An arginine projected from a helix of the target, an archaeal NAD(P)H-dependent oxidoreductase, with hydrophobic residues beside it and an exposed stretch of backbone nearby. An 80-residue minibinder was modelled against this site. Every structure and outcome described here is a computed prediction, unverified by experiment.

Target sequence: MASILIIAASDGNNLKLAEIIKEKGEEMGNQMSILDLCAVDFPLFTNARAKATETLEGLSEVMAQMAAVDSWFVVAPEYNGSFPSILNNTIAWLSREGDDFRDLFNSRKVGLGTHSGSDGIYVIVAMRQLFSYLGCNVLGRTLRTSYSKPANPDTIVAMLGELEK

Starting binder: GNVFVFVDIDQDDDVTVDLIVNDDDDSELYFFDLDDLTLVDTDSDGNRTYELTVTADGFDIDITATVNPDTGDASATATR

In silico complex, binder last:
Amino acid sequence: MASILIIAASDGNNLKLAEIIKEKGEEMGNQMSILDLCAVDFPLFTNARAKATETLEGLSEVMAQMAAVDSWFVVAPEYNGSFPSILNNTIAWLSREGDDFRDLFNSRKVGLGTHSGSDGIYVIVAMRQLFSYLGCNVLGRTLRTSYSKPANPDTIVAMLGELEK
Amino acid sequence: GNVFVFVDIDQDDDVTVDLIVNDDDDSELYFFDLDDLTLVDTDSDGNRTYELTVTADGFDIDITATVNPDTGDASATATR
Repeated sequence: MASILIIAASDGNNLKLAEIIKEKGEEMGNQMSILDLCAVDFPLFTNARAKATETLEGLSEVMAQMAAVDSWFVVAPEYNGSFPSILNNTIAWLSREGDDFRDLFNSRKVGLGTHSGSDGIYVIVAMRQLFSYLGCNVLGRTLRTSYSKPANPDTIVAMLGELEK
Repeated sequence: GNVFVFVDIDQDDDVTVDLIVNDDDDSELYFFDLDDLTLVDTDSDGNRTYELTVTADGFDIDITATVNPDTGDASATATR
């Protein structure tokens, strides 16, 4: 039994993909949860806004949710050859907190997936670079899905099995 | 110029290799899949090693990618 947080960076097909992963993880006996970044909806990070904001509402709850689990499964569409702006924006707010925000990321196991209108390879590359830079241990296996390539349950099970360890 | 290489195992054990070649003014991204790679070894732990040589930016770049479909581990190196 493990605890796995699915982080969804869009509220359409990738949120549906997050729900598919959640259901499969629960069938395997894991504690699964979803962090919907679109529902969190932090304001756009700027230096001025950060300076004017003593305490961002919801930030400590997001940090606690991310810290309370063993691993993450991040799912995001491919926007302009990259990940959605909301993913980077959420991390920008997280990175200003505490004495060492890298404690949240260092050695964290992370699986990557996408539902994209394309083959999704660029968003996978971008997210791998992002989470590796932050200190995460990113799985080599990925879950690239599209309308023509639906999520393979065997791939989900394999990735969740790696995240359990 | 610098060279960056990534390798992933995707659904159905599809292996993808991404090669980024940077020079002074340009960045080139190359994408390769199993049809472009040559399997050269499978060890007793199930690690499969693939090779590919790409001519980019006037140099031959030798790529070695090692993947394990059972564990999901994947890594690659690029050498001139």

That arginine, R128, met binder residues F6 and D8, while the binder's L29, F31 and D18 rested against the neighbouring helical residues Y122, I121 and V125, respectively. Binder I9 paired its backbone with target G140 and T142, and binder Q11 reached toward target R144 and N152. Each variant was made from the working design, the best so far, and compared with it.

The I9Q+Q11N+P69E change seemed to hurt predicted binding and was dropped. All three original residues had formed hydrogen bonds to the target: I9 to G140 and T142, Q11 to R144 and N152, and P69 to R141. The variant could not be placed reliably, so no single mutation could be blamed.

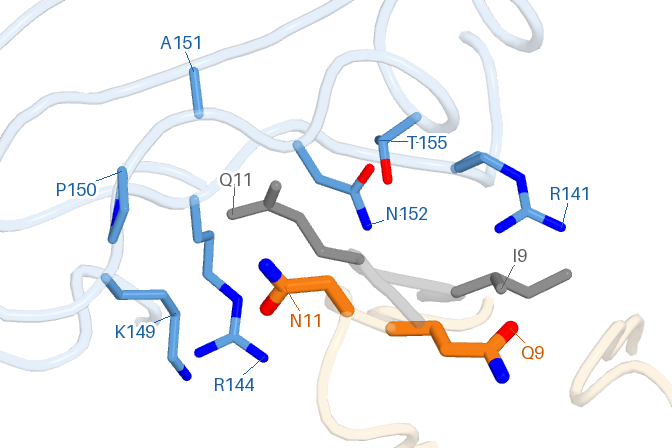
Q11N and I9Q near target R141, R144 and N152, with old side chains in gray, new ones in orange and target residues in blue. Only one of the repeated predictions is pictured each time, with dashes for its possible hydrogen bonds; the text follows the consensus of the predictions, so the two can differ.

A74Y made predicted binding stronger and entered the working design. The alanine, on a binder strand, had only grazed target G140. Tyrosine packed against that glycine and hydrogen-bonded to R128. Glycine leaves its backbone uncovered, which probably suited a flat ring with a polar tip.

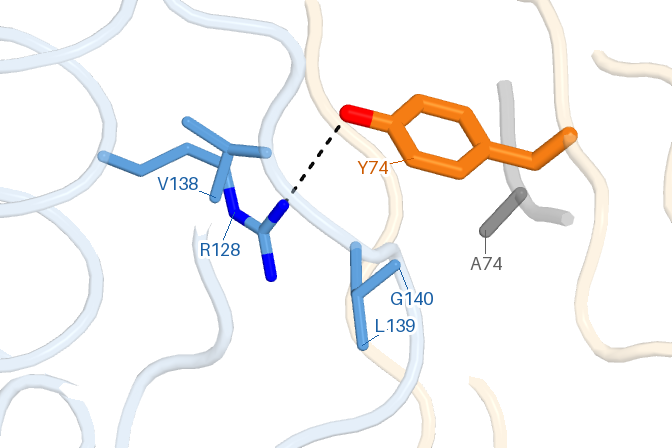
A74Y with target R128, V138, L139 and G140.

The D18P variant was assessed next, and its modelled binding was stronger, so it was kept. Both residues packed against target V125, but proline offered a nonpolar ring, plausibly a better neighbour for valine than a carboxylate. Binder V7 also gained a hydrogen bond from its backbone to R128.

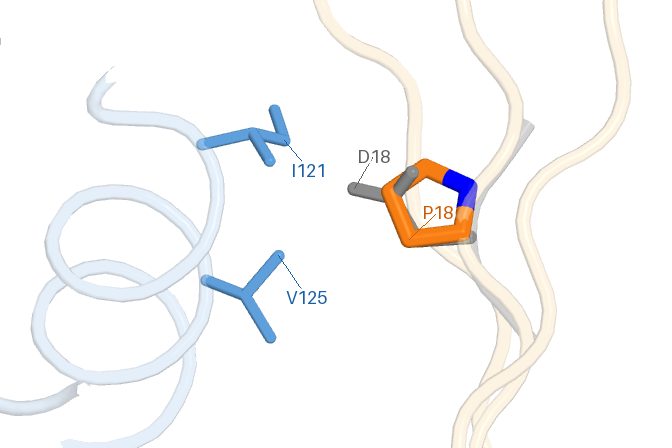
D18P beside target I121 and V125.

For I9V+D13T+L29E, the prediction was a large regression, and no credible complex emerged. The discarded variant trimmed the side chain lying on target G140 and R141, removed the charge paired with R141, and put an acid where leucine had met Y122. Any of these could have mattered.

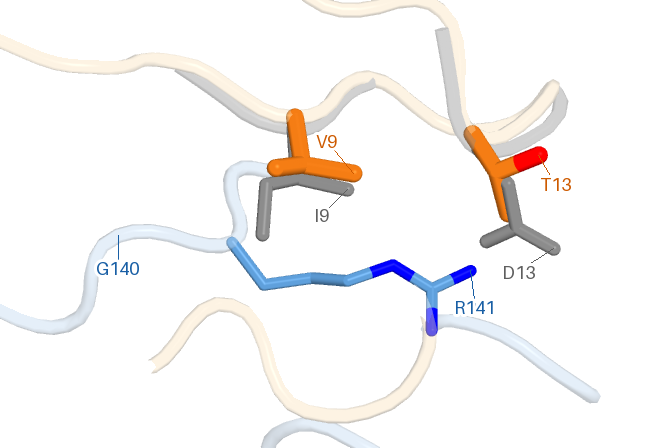
I9V and D13T near target G140 and R141.

F6Y+N22Q+F31L seemed to help in the model, and all three mutations were carried forward. Y6 still lay against target R128 and Q129 but lost phenylalanine's contact with V125. Q22 brushed Q129, where asparagine had made no lasting contact, and L31 covered I121 and Y122 as F31 had. These small shifts did not reveal the source of the gain.

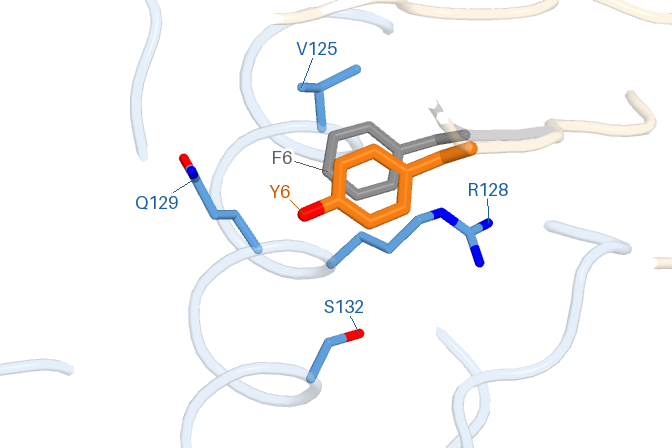
F6Y with target V125, R128, Q129 and S132.

V3L+Y6F+Y74A made predicted binding weaker and was set aside. Position 3 stayed clear of the target, and F6 kept the same partners as Y6. Alanine at 74, however, gave up the packing on G140 and the hydrogen bonds to R128 and the V138 backbone. Given the earlier gain from A74Y alone, this was the likeliest cause.

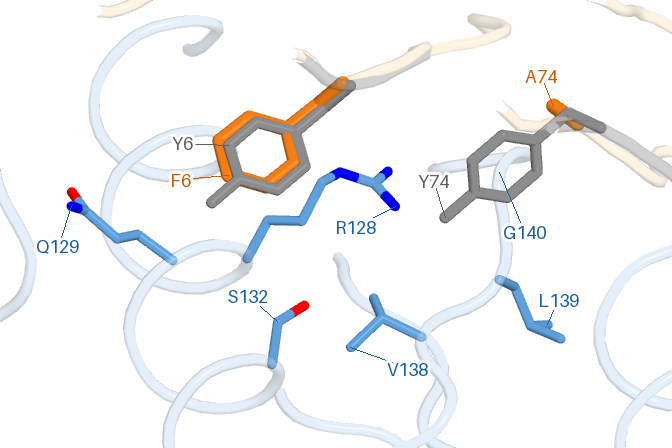
Y6F and Y74A near target R128, Q129, V138 and G140.

When R48K was assessed, its computed binding was on par with that of the working design, which kept R48. This strand position had no persistent target contact with either residue, and the swap preserved its charge.

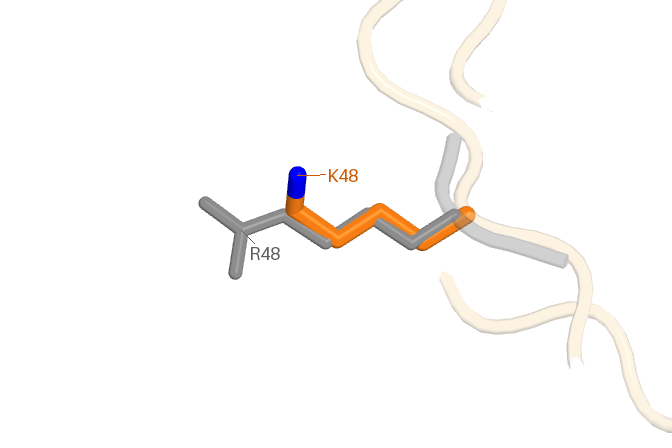
R48K, with no target residue close enough to be drawn.

Y6D was predicted to be a large regression and was rejected. The loop tyrosine had lain against target R128 and Q129. Aspartate formed a salt bridge with R128 instead, as did binder D8, while Y74 lost its hydrogen bond to that arginine. The new charge pairs apparently could not make up for the lost ring and hydrogen bond.

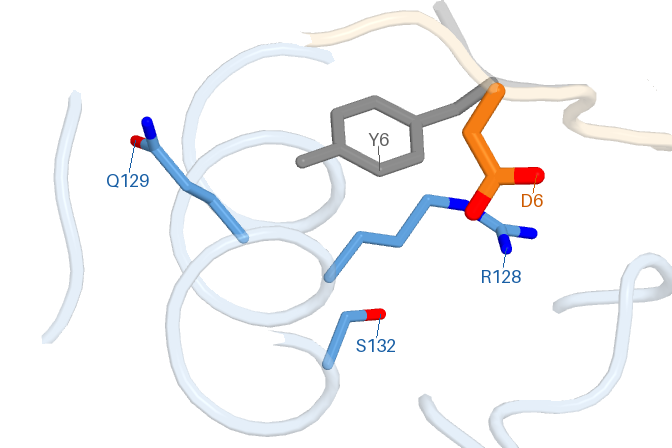
Y6D with target R128, Q129 and S132.

The Q11Y change seemed to hurt modelled binding badly and was not kept. From its loop, Q11 had packed against target L143, N152 and T155 and hydrogen-bonded to the backbone of R144, P150 and N152. Tyrosine gave no dependable binding arrangement, perhaps because a bulky ring could not reproduce the bonds of a slender amide.

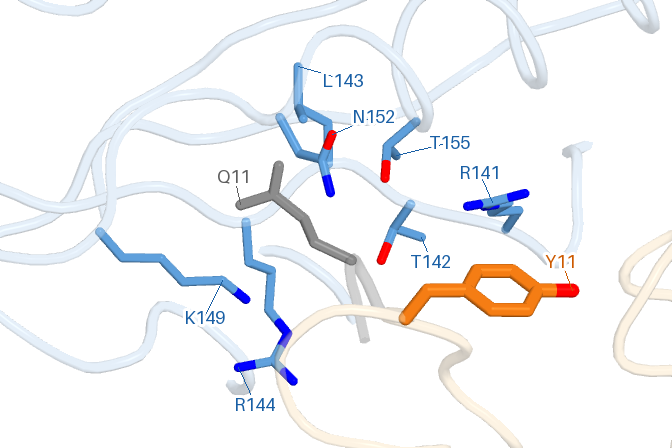
Q11Y among target L143, R144, N152 and T155.

Q11D made predicted binding much weaker, so glutamine stayed. Aspartate hydrogen-bonded to target T155 and took over the K149 salt bridge from binder D12, but lost L143 and the bonds to the target backbone. It is shorter than glutamine and cannot donate hydrogen bonds when charged, which may explain the loss.

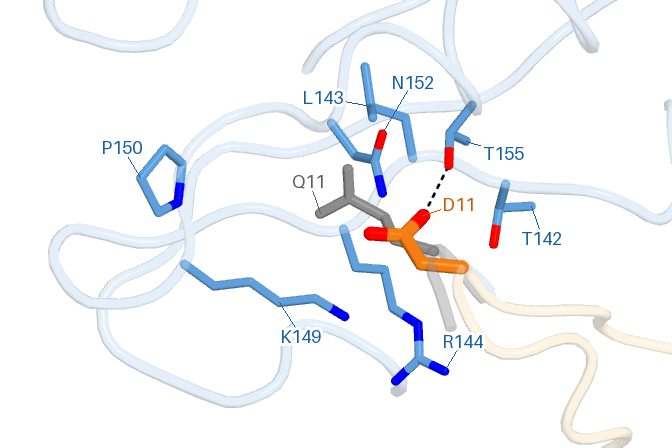
Q11D among target L143, K149, N152 and T155.

On assessment, the P69L variant had stronger computed binding and became the working design. By this stage the loop proline only skimmed target R141, and leucine restored a hydrogen bond from the binder backbone to it. Since proline had made such a bond in the starting design, the benefit may have come from how the loop settled.

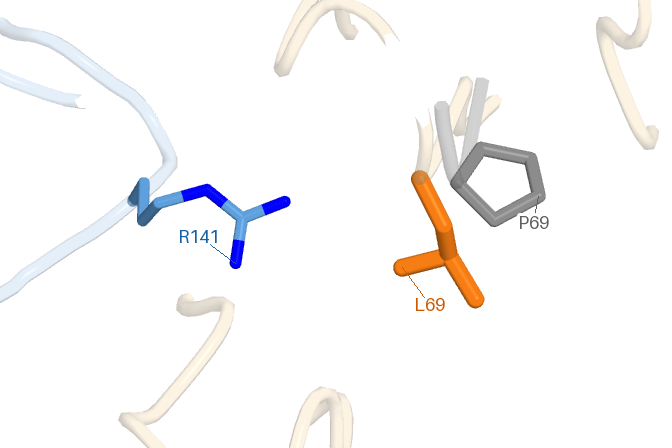
P69L beside target R141.

I9V, this time alone, was a predicted regression and was dropped. Valine preserved the backbone pairing with target G140 and T142 but no longer packed on G140, and binder V7 and L69 lost their hydrogen bonds to R128 and R141. Isoleucine's extra carbon probably helped seat the strand.

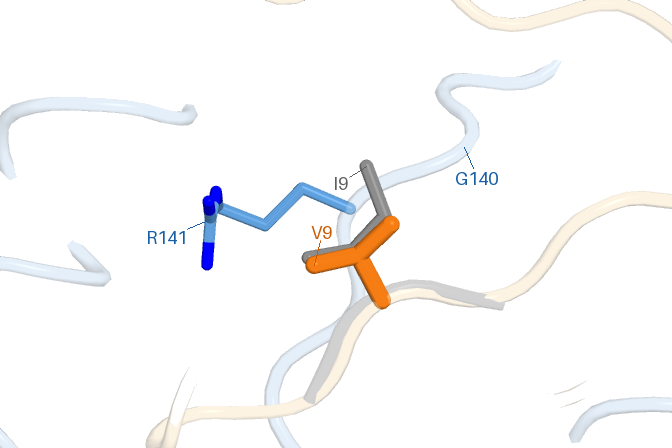
I9V with target G140 and R141.

L31A seemed to hurt greatly in the model and was discarded. Leucine had extended from its strand to target I121 and Y122, whereas alanine held contact with neither. Leaving this hydrophobic patch uncovered was the probable cost.

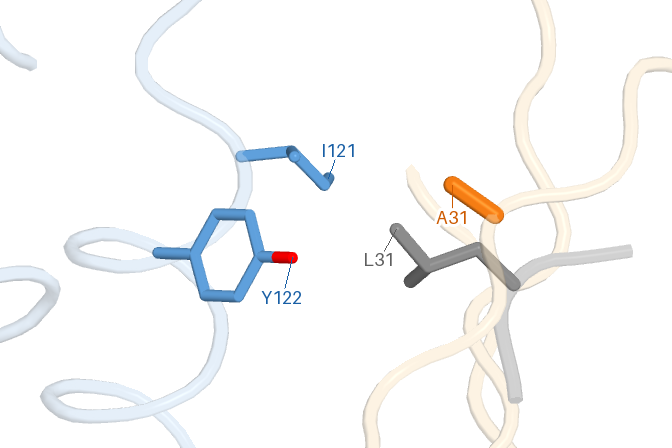
L31A opposite target I121 and Y122.

Q11L made predicted binding far weaker and was also left behind. Leucine is close to glutamine in size but has no side-chain hydrogen-bonding groups, and the model found no convincing placement for the binder. Together with the tyrosine and aspartate results, this suggested that the target backbone around N152 needed the amide itself.

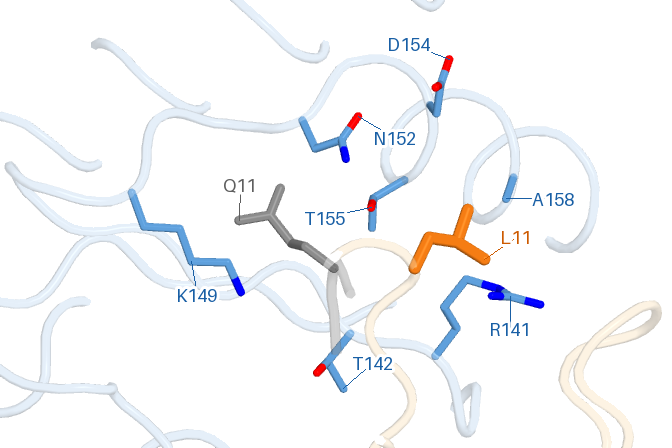
Q11L near target K149, N152 and T155.

The I20L variant was then assessed, and its modelled binding matched that of the working design, so I20 remained. Leucine loosened this strand position's contact with target Q129, while binder Y6 picked up packing on V125 and Q129. The shifts may have offset each other.

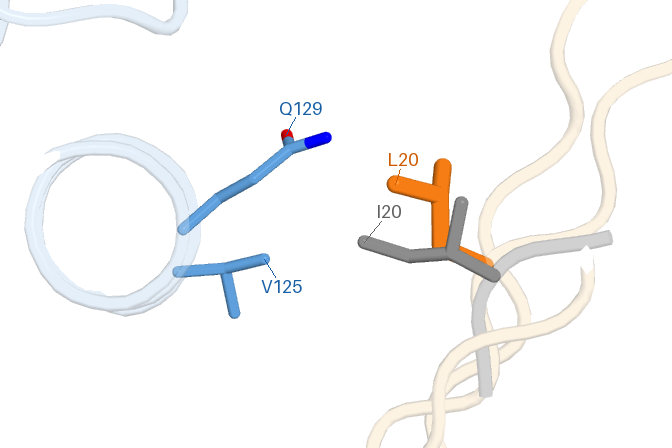
I20L with target V125 and Q129.

For F4L+Y6Q+D8N, the prediction was a regression, and none was retained. Position 4 only grazed target Q129 either way. Q6 lacked the ring but still touched R128, and it packed on V125 and bonded to its backbone. N8 traded aspartate's contacts with I121 and T142, and its R144 salt bridge, for packing on I124 and a hydrogen bond to R128. Losing either the ring or the charge could have been responsible.

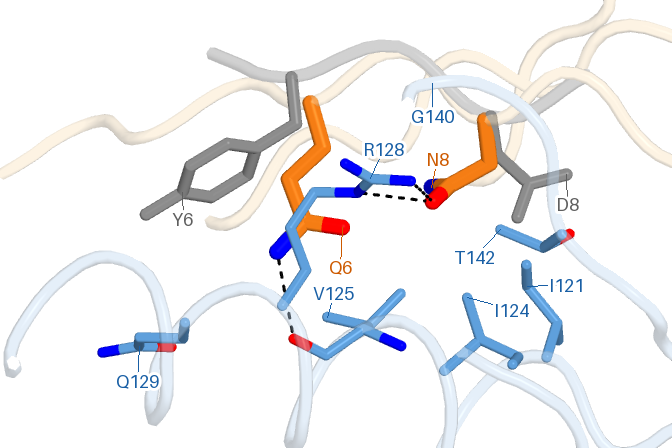
D8N and Y6Q near target I124, V125, R128 and T142.

The T71V change seemed to hurt predicted binding severely and was rejected. Threonine had made only glancing contact with target E162, yet the similarly shaped valine left no trustworthy complex. The contacts did not explain this, though the hydroxyl may have supported the binder's own loop.

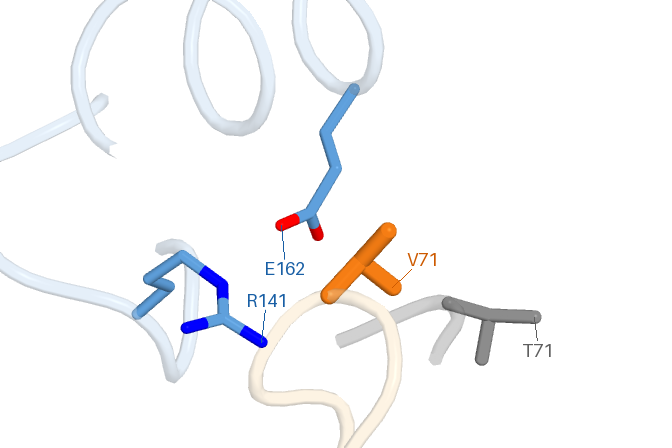
T71V laid onto the earlier design's pose, with target R141 and E162.

L31I made computed binding much weaker and was not adopted. Isoleucine kept the contact with target I121 but lost Y122. It branches closer to the backbone than leucine or phenylalanine, so hydrophobicity alone was apparently insufficient without the shape to reach both residues.

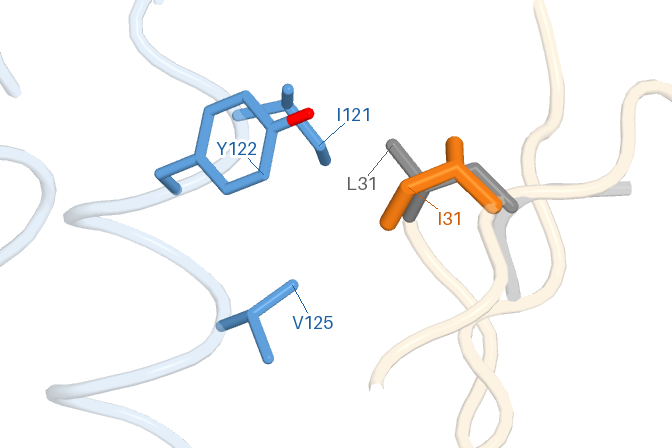
L31I with target I121, Y122 and V125.

The best design overall carried F6Y+D18P+N22Q+F31L+P69L+A74Y. It had a confidently modelled interface and was predicted to bind far better than the starting binder.

Final binder: GNVFVYVDIDQDDDVTVPLIVQDDDDSELYLFDLDDLTLVDTDSDGNRTYELTVTADGFDIDITATVNLDTGDYSATATR

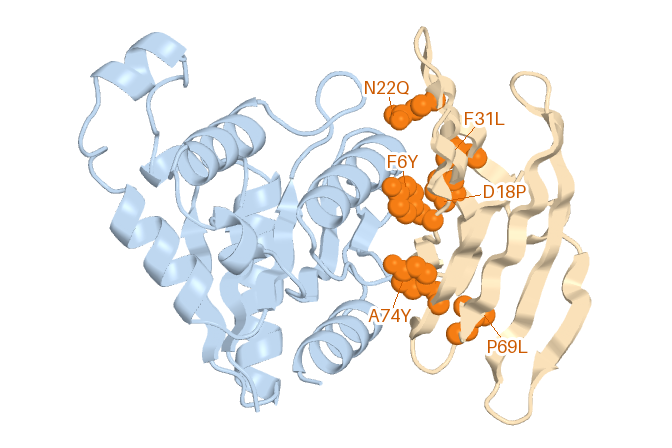
The final complex, with the target in pale blue, the binder in pale orange and side chains that differ from the start as orange spheres.

Against the target's helix, the predictions favored nonpolar cover: leucine at binder position 31 spanning I121 and Y122, proline at 18 on V125, and an aromatic ring at 6 against R128. Along the target's exposed backbone, they favored isoleucine at 9 on the paired strand, tyrosine at 74 linking G140 to R128, and leucine at 69 beside R141. Glutamine at 11, bonded to the backbone of R144, P150 and N152, outperformed every replacement tried. Binder aspartates 8, 10, 12 and 13 paired with target R144, K149 and R141, although none was tested alone.

The predictions argued against trading the ring at 6 or the amide at 11 for an acid, even when a salt bridge resulted. They also disfavored shrinking I9, placing alanine or isoleucine at 31, and replacing T71 with valine. Conservative swaps passed without predicted cost at 20 and 48, but at 9, 31 and 71 even a closely related side chain weakened modelled binding.